Biochemist: The target is a winged helix-turn-helix domain-containing protein from Alphaproteobacteria: MTRRFVIEPEGLPDLPGMMLATLDALREIGGSASIHELDEKVIEMEGVTEAEQAHEIPGSAGRIKVAYYLSWARTYLKRGGALENSARGI

The starting nanobody, numbered sequentially along its chain, is: QVQLVESGGGLVQAGGSLRLSCAASGAISRFLAMTWFRQAPGKEREFVAAVRWSNGSTTYLPSVKGRFTISRDNAKNTVYLQMSSLKPEDTAVYYCGGLPPPRPDNRDGNIYWGQGTQVTVSS

A model of the two together, with the target as the first chain:
């Protein structure tokens, strides 16, 4: 299985790919998880490199790019009705 | 303001095919991606497929990959979901949506939704 997204220094990552990876990670954990557990699982399952994890959002004091866009992937899934915010994180 | 109208749903036998259409009015090119979600009775909506507006690349729910094809027609401002090898488990209301691009100063990523079109697959 090829990677569903990559995090580059510039540009927007593949957000639909990130959404699907998030759903798969949640399934692997067993259906509920904290935000931290879910993000770690996505990073592990997709093979996100240390270099990718180090990229930051320009003009945003220390905001990590991969975490920022994983947050948006969760937002799209919640707005689409595919995730519930019934516990902390999910 | 963008309006989305789904069509093409209906009743079909297992193994059959349907093509769903999502016609948009307004600036569909403003979206990051167009997407299909579905909701079966008593279940939460689930992501089905997306097509990225900028480059046309696609993402599919694994259970539909190989059976469903999402596509776009820029000239008609329309997104399609071609469904084949349909199973009773595909029975749901199918919703077309537009994913707005992320904005650093606005976290409310409101998805623009159509009204939905019913797909029923009988065994």
């Amino acid at each position: 299985m090829t990677r569903r997204f990559v995090i580059e220094p510039e540009g927007l990552p593949d957000l639909p790919g990130m959404m699907l990876a998030t759903l798969d990670a949640l399934r692997e954990i067993g259906g509920s998880a904290s935000i931290h557990e879910l993000d770690e699982k996505v990073i592990e399952m997709e093979g996100v490199t240390e270099a990718e994890q180090a990229h930051e959002i320009p003009g945003s004091a220390g905001r990590i790019k991969v975490a920022y866009y994983l947050s948006w992937a969760r937002t799209y899934l919640k707005r689409g009705g595919a995730l519930e915010n019934s516990a902390r994180g999910i | 303001q963008v309006q989305l109208v789904e069509s093409g749903g209906g009743l079909v036998q297992a193994g059959g095919s349907l093509r769903l259409s999502c016609a948009a009015s307004g600036a569909i090119s403003r979206f990051l991606a167009m997407t299909w979600f579905r909701q079966a009775p008593g279940k939460e909506r689930e992501f089905v497929a997306a097509v990225r507006w900028s480059n046309g690349s696609t993402t599919y729910l694994p259970s539909v990959k190989g059976r469903f094809t999402i596509s776009r027609d820029n000239a008609k401002n329309t997104v399609y979901l071609q469904m084949s090898s349909l199973k009773p488990e595909d029975t749901a209301v199918y919703y077309c949506g537009g994913l707005p691009p992320p904005r650093p100063d606005n976290r409310d990523g409101n998805i623009y939704w159509g009204q939905g079109t019913q797909v029923t697959v009988s065994s």

Structural biologist: Every structure and binding effect here is computed, not measured.

Biochemist: Is P102W+G109Y worth synthesizing for tighter binding?

Structural biologist: No, it is predicted to bind far worse. In the binder's CDR3, Pro102 nestles against target Leu12, Leu15, Tyr69 and Trp72, while Gly109 skims the helix carrying Trp72. Large rings may crowd either spot, but the candidate has no reliable pose to show this.

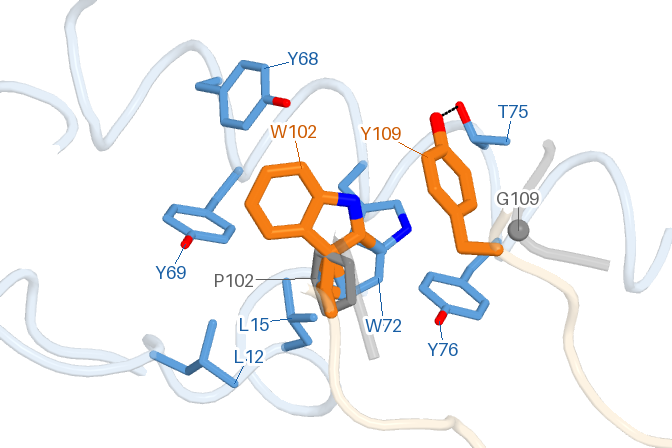
P102W+G109Y near target Leu12, Leu15, Tyr69 and Trp72, with old side chains gray, new ones orange and target residues blue. The close-ups each come from a single predicted structure, whose polar contacts are dashed; only those that persist from model to model count as bonds in the text.

Biochemist: How would you characterise P102L+P104L+I111L?

Structural biologist: Predicted binding is severely impaired, and the placement is uncertain. Besides changing Pro102, it alters CDR3 positions that graze target Tyr68 (Pro104) and rest on target Tyr76 and Arg79 (Ile111). Prolines restrict the backbone, so losing two may loosen the loop.

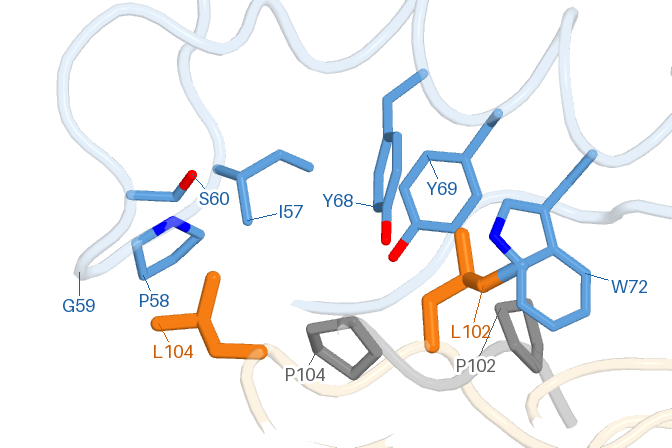
P102L and P104L near target Tyr68, Tyr69 and Trp72.

Biochemist: Should A50W+R52N+P102V go into affinity maturation?

Structural biologist: No, it seems to undermine predicted binding badly. In CDR2, Ala50 lies against target Pro16 and Arg52 against target Asp14. Added bulk, lost charge or the missing proline could each matter, and no dependable pose separates them.

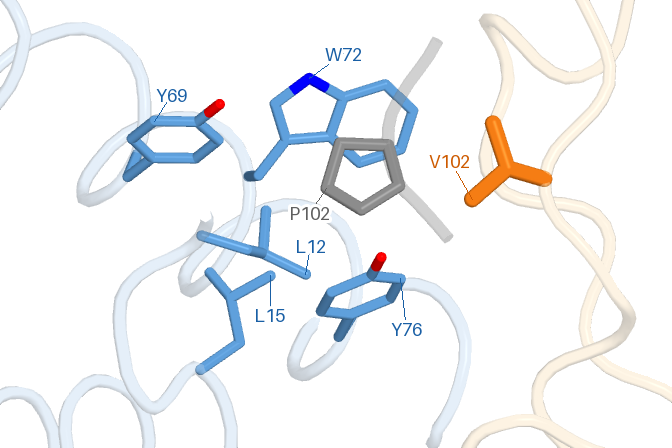
P102V laid onto the earlier design's pose, near target Leu12, Leu15, Tyr69 and Trp72.

Biochemist: True or false: L32G+P101Y+R107K strengthens binding.

Structural biologist: False; modelled binding weakens, with no clear pose. Glycine removes the CDR1 side chain touching target Leu15, a plausible cost. In CDR3, Pro101 only brushed target Tyr76, and lysine keeps the positive charge that Arg107 held near target Arg63.

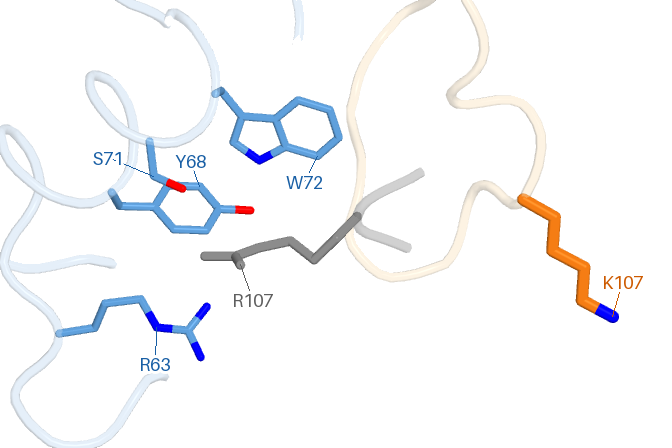
R107K laid onto the earlier design's pose, near target Arg63 and Trp72.

Biochemist: Is binding preserved, improved or reduced following T59W?

Structural biologist: Improved, in the prediction. Thr59 in CDR2 touched target Pro16 and Leu20. Tryptophan spreads across target Arg4, Asp14, Pro16 and Gly17 and hydrogen-bonds to the Arg4 backbone; its broad ring probably covers this helix end better. Binder Arg52 also gains backbone bonds to target Leu12 and Pro13, though binder Phe37 leaves target Met19. This becomes the working design.

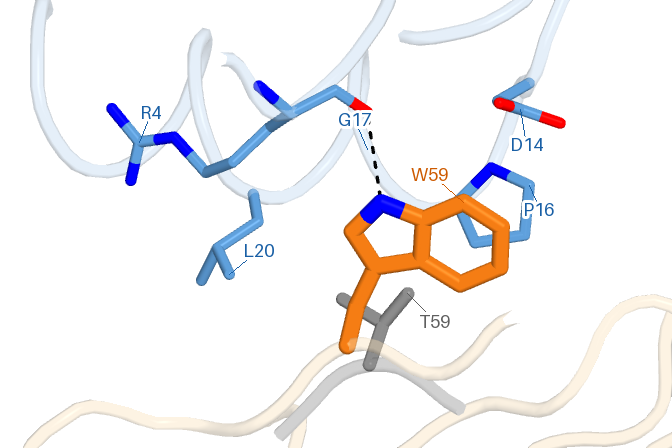
T59W beside target Arg4, Asp14, Pro16 and Gly17.

Biochemist: After L32S+N106D+G109P, how well does it bind?

Structural biologist: Probably far less well than the working design, and no convincing pose emerges. Serine gives up a greasy side chain against target Leu12 and Leu15. In CDR3, aspartate adds charge near target Trp72, and proline may forbid a backbone shape that glycine allows.

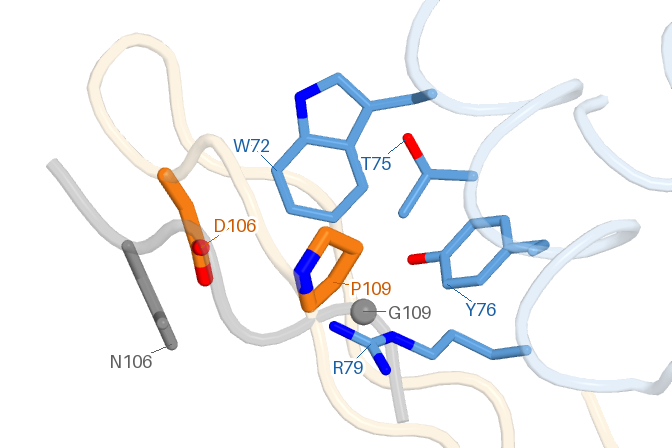
G109P and N106D near target Trp72, Thr75, Tyr76 and Arg79.

Biochemist: Is P104Y+I111W worth making?

Structural biologist: No, predicted binding is much worse. Both replacements enlarge CDR3 residues facing one target helix, at Tyr68 and Tyr76 respectively. The rings may not fit here, though the pose is too uncertain to tell.

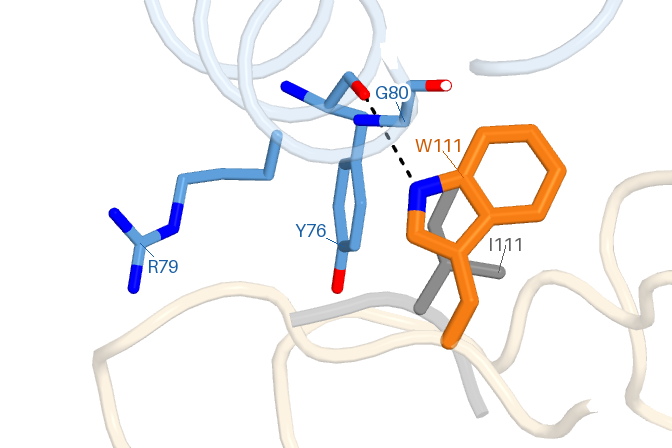
I111W near target Tyr76, Arg79 and Gly80.

Biochemist: What is the outcome of W59K+N106L+D108L?

Structural biologist: Impaired binding, by prediction. Lys59 forms a salt bridge with target Asp14 but loses tryptophan's bond to the target Arg4 backbone. Binder Leu106 now leans on target Tyr68 and Trp72, while Leu108 makes no lasting contact. The gains may not repay the lost ring, but no replacement is isolated.

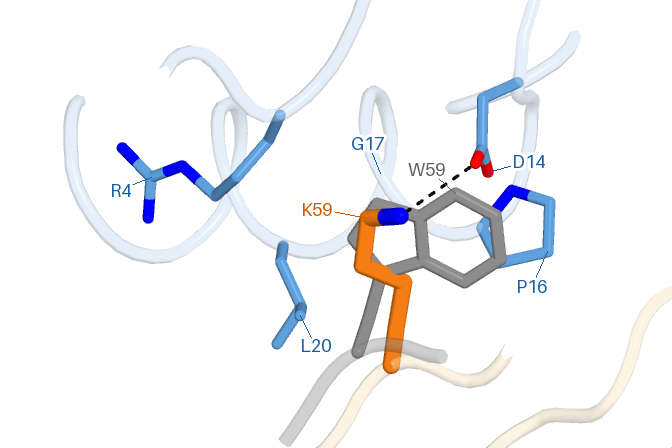
W59K beside target Arg4, Asp14 and Pro16.

Biochemist: Should I111W alone go into maturation?

Structural biologist: No, it sharply undermines predicted binding. The binder's isoleucine rested on target Tyr76, and with tryptophan no trustworthy pose appears. In this background, that one replacement is enough to do the damage.

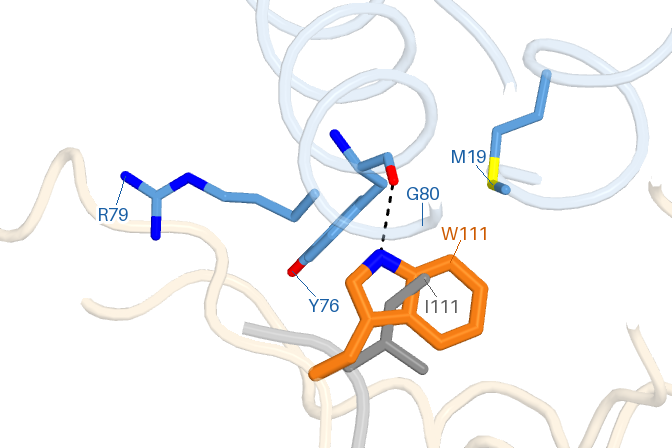
I111W near target Met19, Tyr76, Arg79 and Gly80.

Biochemist: True or false: W59K+R107I+G109I tightens binding.

Structural biologist: False; computed binding is weaker. Both isoleucines turn glancing contacts with target Trp72 into closer packing, and Lys59 again pairs with target Asp14. Both lysine candidates fall behind, suggesting that the ring serves better than the charge, although each carries other changes.

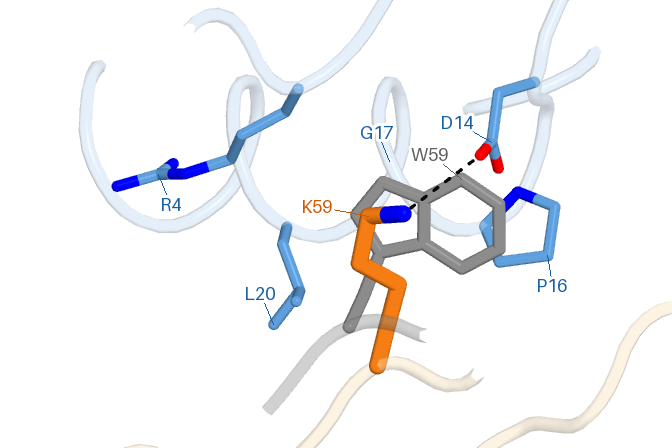
W59K among target Arg4, Asp14, Gly17 and Leu20.

Biochemist: Does P101T+D108T preserve, improve or reduce binding?

Structural biologist: It is predicted to preserve it. Binder Thr101 only brushes target Leu12 and Tyr76, as proline did, and Thr108 adds a hydrogen bond from its backbone to target Arg79. These CDR3 positions seem tolerant of threonine, but neither change is kept.

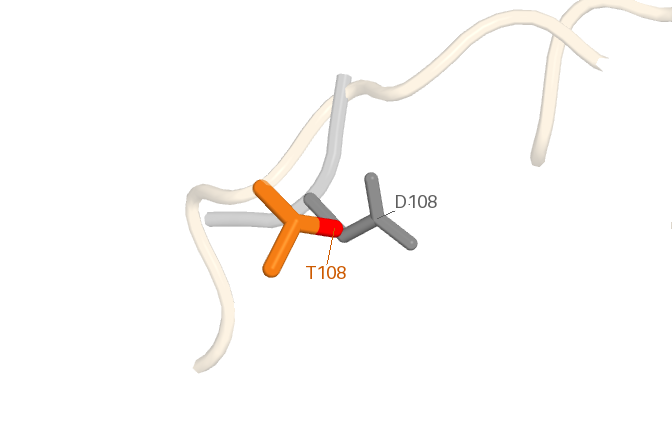
D108T, with no target residue close enough to be drawn.

Biochemist: How well does it bind after A33V+I111V?

Structural biologist: Probably far less well, with no settled pose. Valine adds bulk where CDR1's Ala33 meets target Pro16, and shortens the side chain resting on target Tyr76. Crowding or lost packing could be responsible.

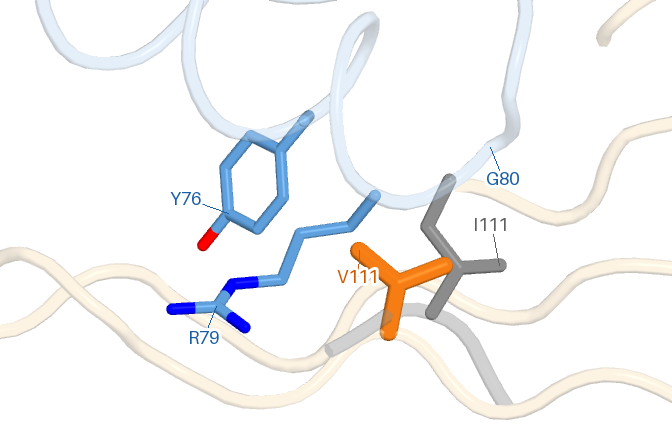
I111V near target Tyr76, Arg79 and Gly80.

Biochemist: Is L32Y worth synthesizing?

Structural biologist: Probably not on its own; predicted binding looks unchanged. Tyrosine keeps leucine's contacts with target Leu12 and Leu15, reaches Pro16, and hydrogen-bonds to the Pro13 and Leu15 backbone. But binder Arg52 and Trp59 lose their bonds to the target backbone, so the exchange may cancel out. It is not kept.

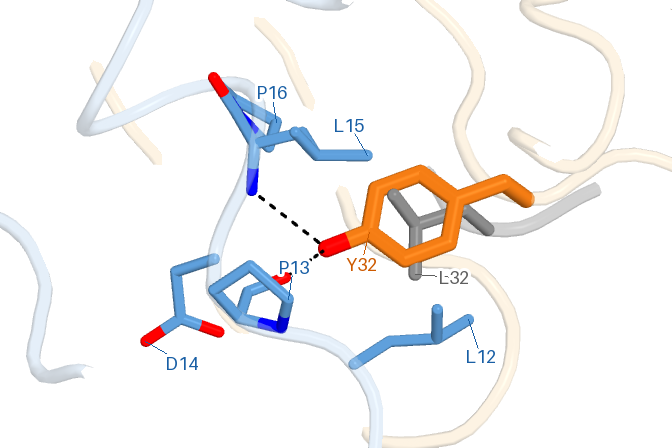
L32Y beside target Leu12, Pro13, Leu15 and Pro16.

Biochemist: How would you characterise L32D?

Structural biologist: Predicted binding is impaired. Aspartate still touches target Leu12 but loses Leu15, and binder Arg52 loses its bond to target Pro13. A short, charged side chain probably suits this greasy patch less than leucine or tyrosine does.

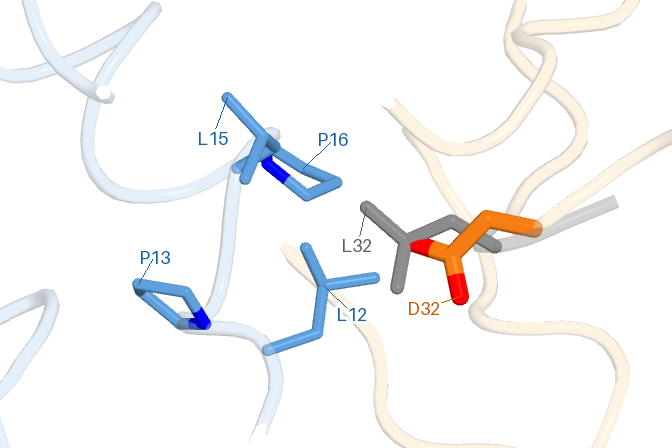
L32D near target Leu12 and Leu15.

Biochemist: Should R103S go into maturation?

Structural biologist: It is optional; modelled binding seems unaffected. Arginine and serine at this CDR3 position both merely skim target Tyr68 and Trp72, so the long side chain apparently contributes little. The working design stays as it is.

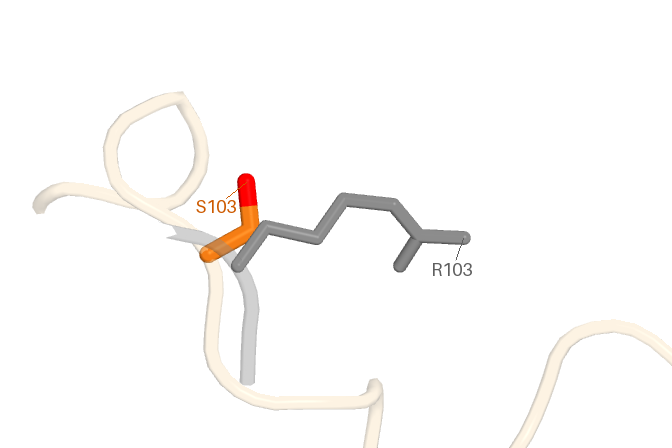
R103S, with no target residue near enough to be drawn.

Biochemist: True or false: L32Y+P104Y+I111W strengthens binding.

Structural biologist: True, predicted binding improves, and this becomes the working design. Tyr32 again bonds to the target backbone at Pro13 and Leu15. Tyr104 packs against target Tyr68 and bonds to it through its own backbone. Trp111 spans target Trp72, Thr75, Tyr76 and Arg79, where isoleucine touched only Tyr76. Binder Arg107 gains bonds to target Ser71 and Thr75, while binder Arg52 loses its backbone bonds and its salt bridge to target Asp14.

L32Y alone was neutral and the other two together were very harmful, so the benefit depends on the combination. Tyr32 may seat the binder so that the CDR3 rings fit, but that is an inference.

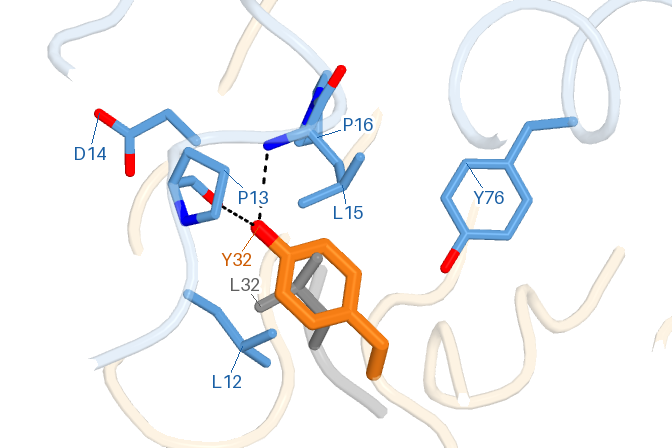
L32Y near target Leu12, Pro13, Leu15 and Pro16.

Biochemist: Following W53V+R103K, is binding preserved, improved or reduced?

Structural biologist: Improved, according to the prediction, and both are carried into the working design. The contacts don't explain it. Neither tryptophan nor valine at CDR2 position 53 steadily touches the target, and Lys103 only grazes target Tyr68 and Trp72, without the backbone bond that Arg103 had made to Tyr68.

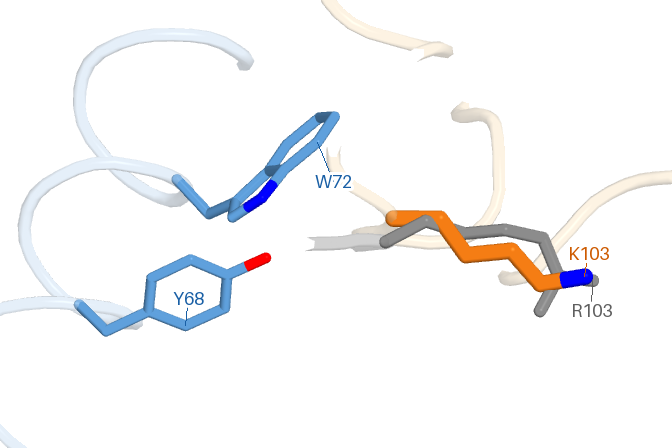
R103K near target Tyr68 and Trp72.

Biochemist: After K103F+N106Y+W111L, how well does it bind?

Structural biologist: Probably far less well. Leu111 keeps only target Arg79 from tryptophan's broad footprint, Phe103 and Tyr106 scarcely reach target Trp72, and binder Arg107 loses its bonds to target Ser71 and Thr75. Weaker coverage of that helix is a likely cause, though the replacements are not separated.

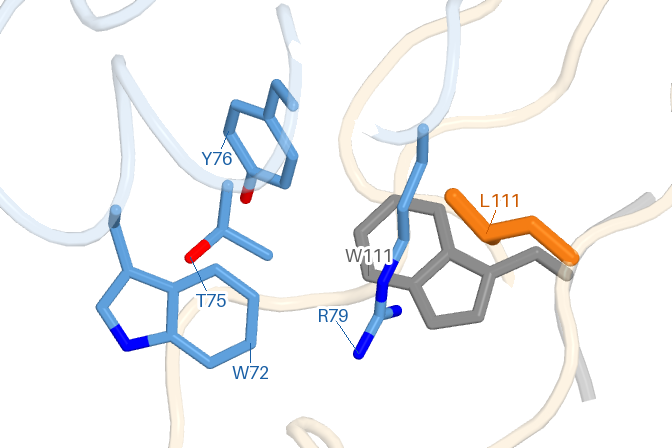
W111L beside target Trp72, Thr75, Tyr76 and Arg79.

Biochemist: Which design is best overall?

Structural biologist: The one carrying L32Y+W53V+T59W+R103K+P104Y+I111W, predicted to bind far better than the start, with a confidently modelled interface: QVQLVESGGGLVQAGGSLRLSCAASGAISRFYAMTWFRQAPGKEREFVAAVRVSNGSTWYLPSVKGRFTISRDNAKNTVYLQMSSLKPEDTAVYYCGGLPPPKYDNRDGNWYWGQGTQVTVSS

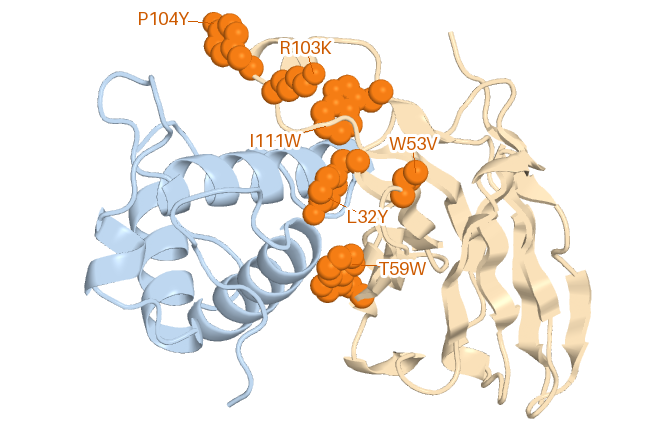
The final complex, with the target pale blue, the binder pale orange and side chains that differ from the start as orange spheres.

Biochemist: What does this target want from a binder?

Structural biologist: The predictions favor aromatic coverage of two patches, supported by hydrogen bonds. On the target stretch from Leu12 to Pro16, they favor tryptophan at binder position 59 and leucine or tyrosine at 32, with small Ala50 left against target Pro16.

Along the target helix from Tyr68 to Gly80, they favor keeping binder Pro102 against target Tyr69 and Trp72, Leu99 and Pro100 at target Tyr76, and Arg107 bonding to target Ser71 and Thr75. Tryptophan at binder 111 covers that helix well, but is favored only in designs that also carry Tyr32 and Tyr104. The binder's framework residues Phe37, Arg45, Phe47 and Trp113 complete the interface around target Met19, Leu20 and Arg79 to Ala82.

The predictions disfavor aspartate at binder 32, and Trp111 without Tyr32. Candidates that replace binder Pro102 or Gly109, put lysine at 59, or put glycine or serine at 32 also all fall behind, though always with other changes present. Above all, a replacement's predicted value depends on the rest of the design, and extra contacts alone do not guarantee a gain.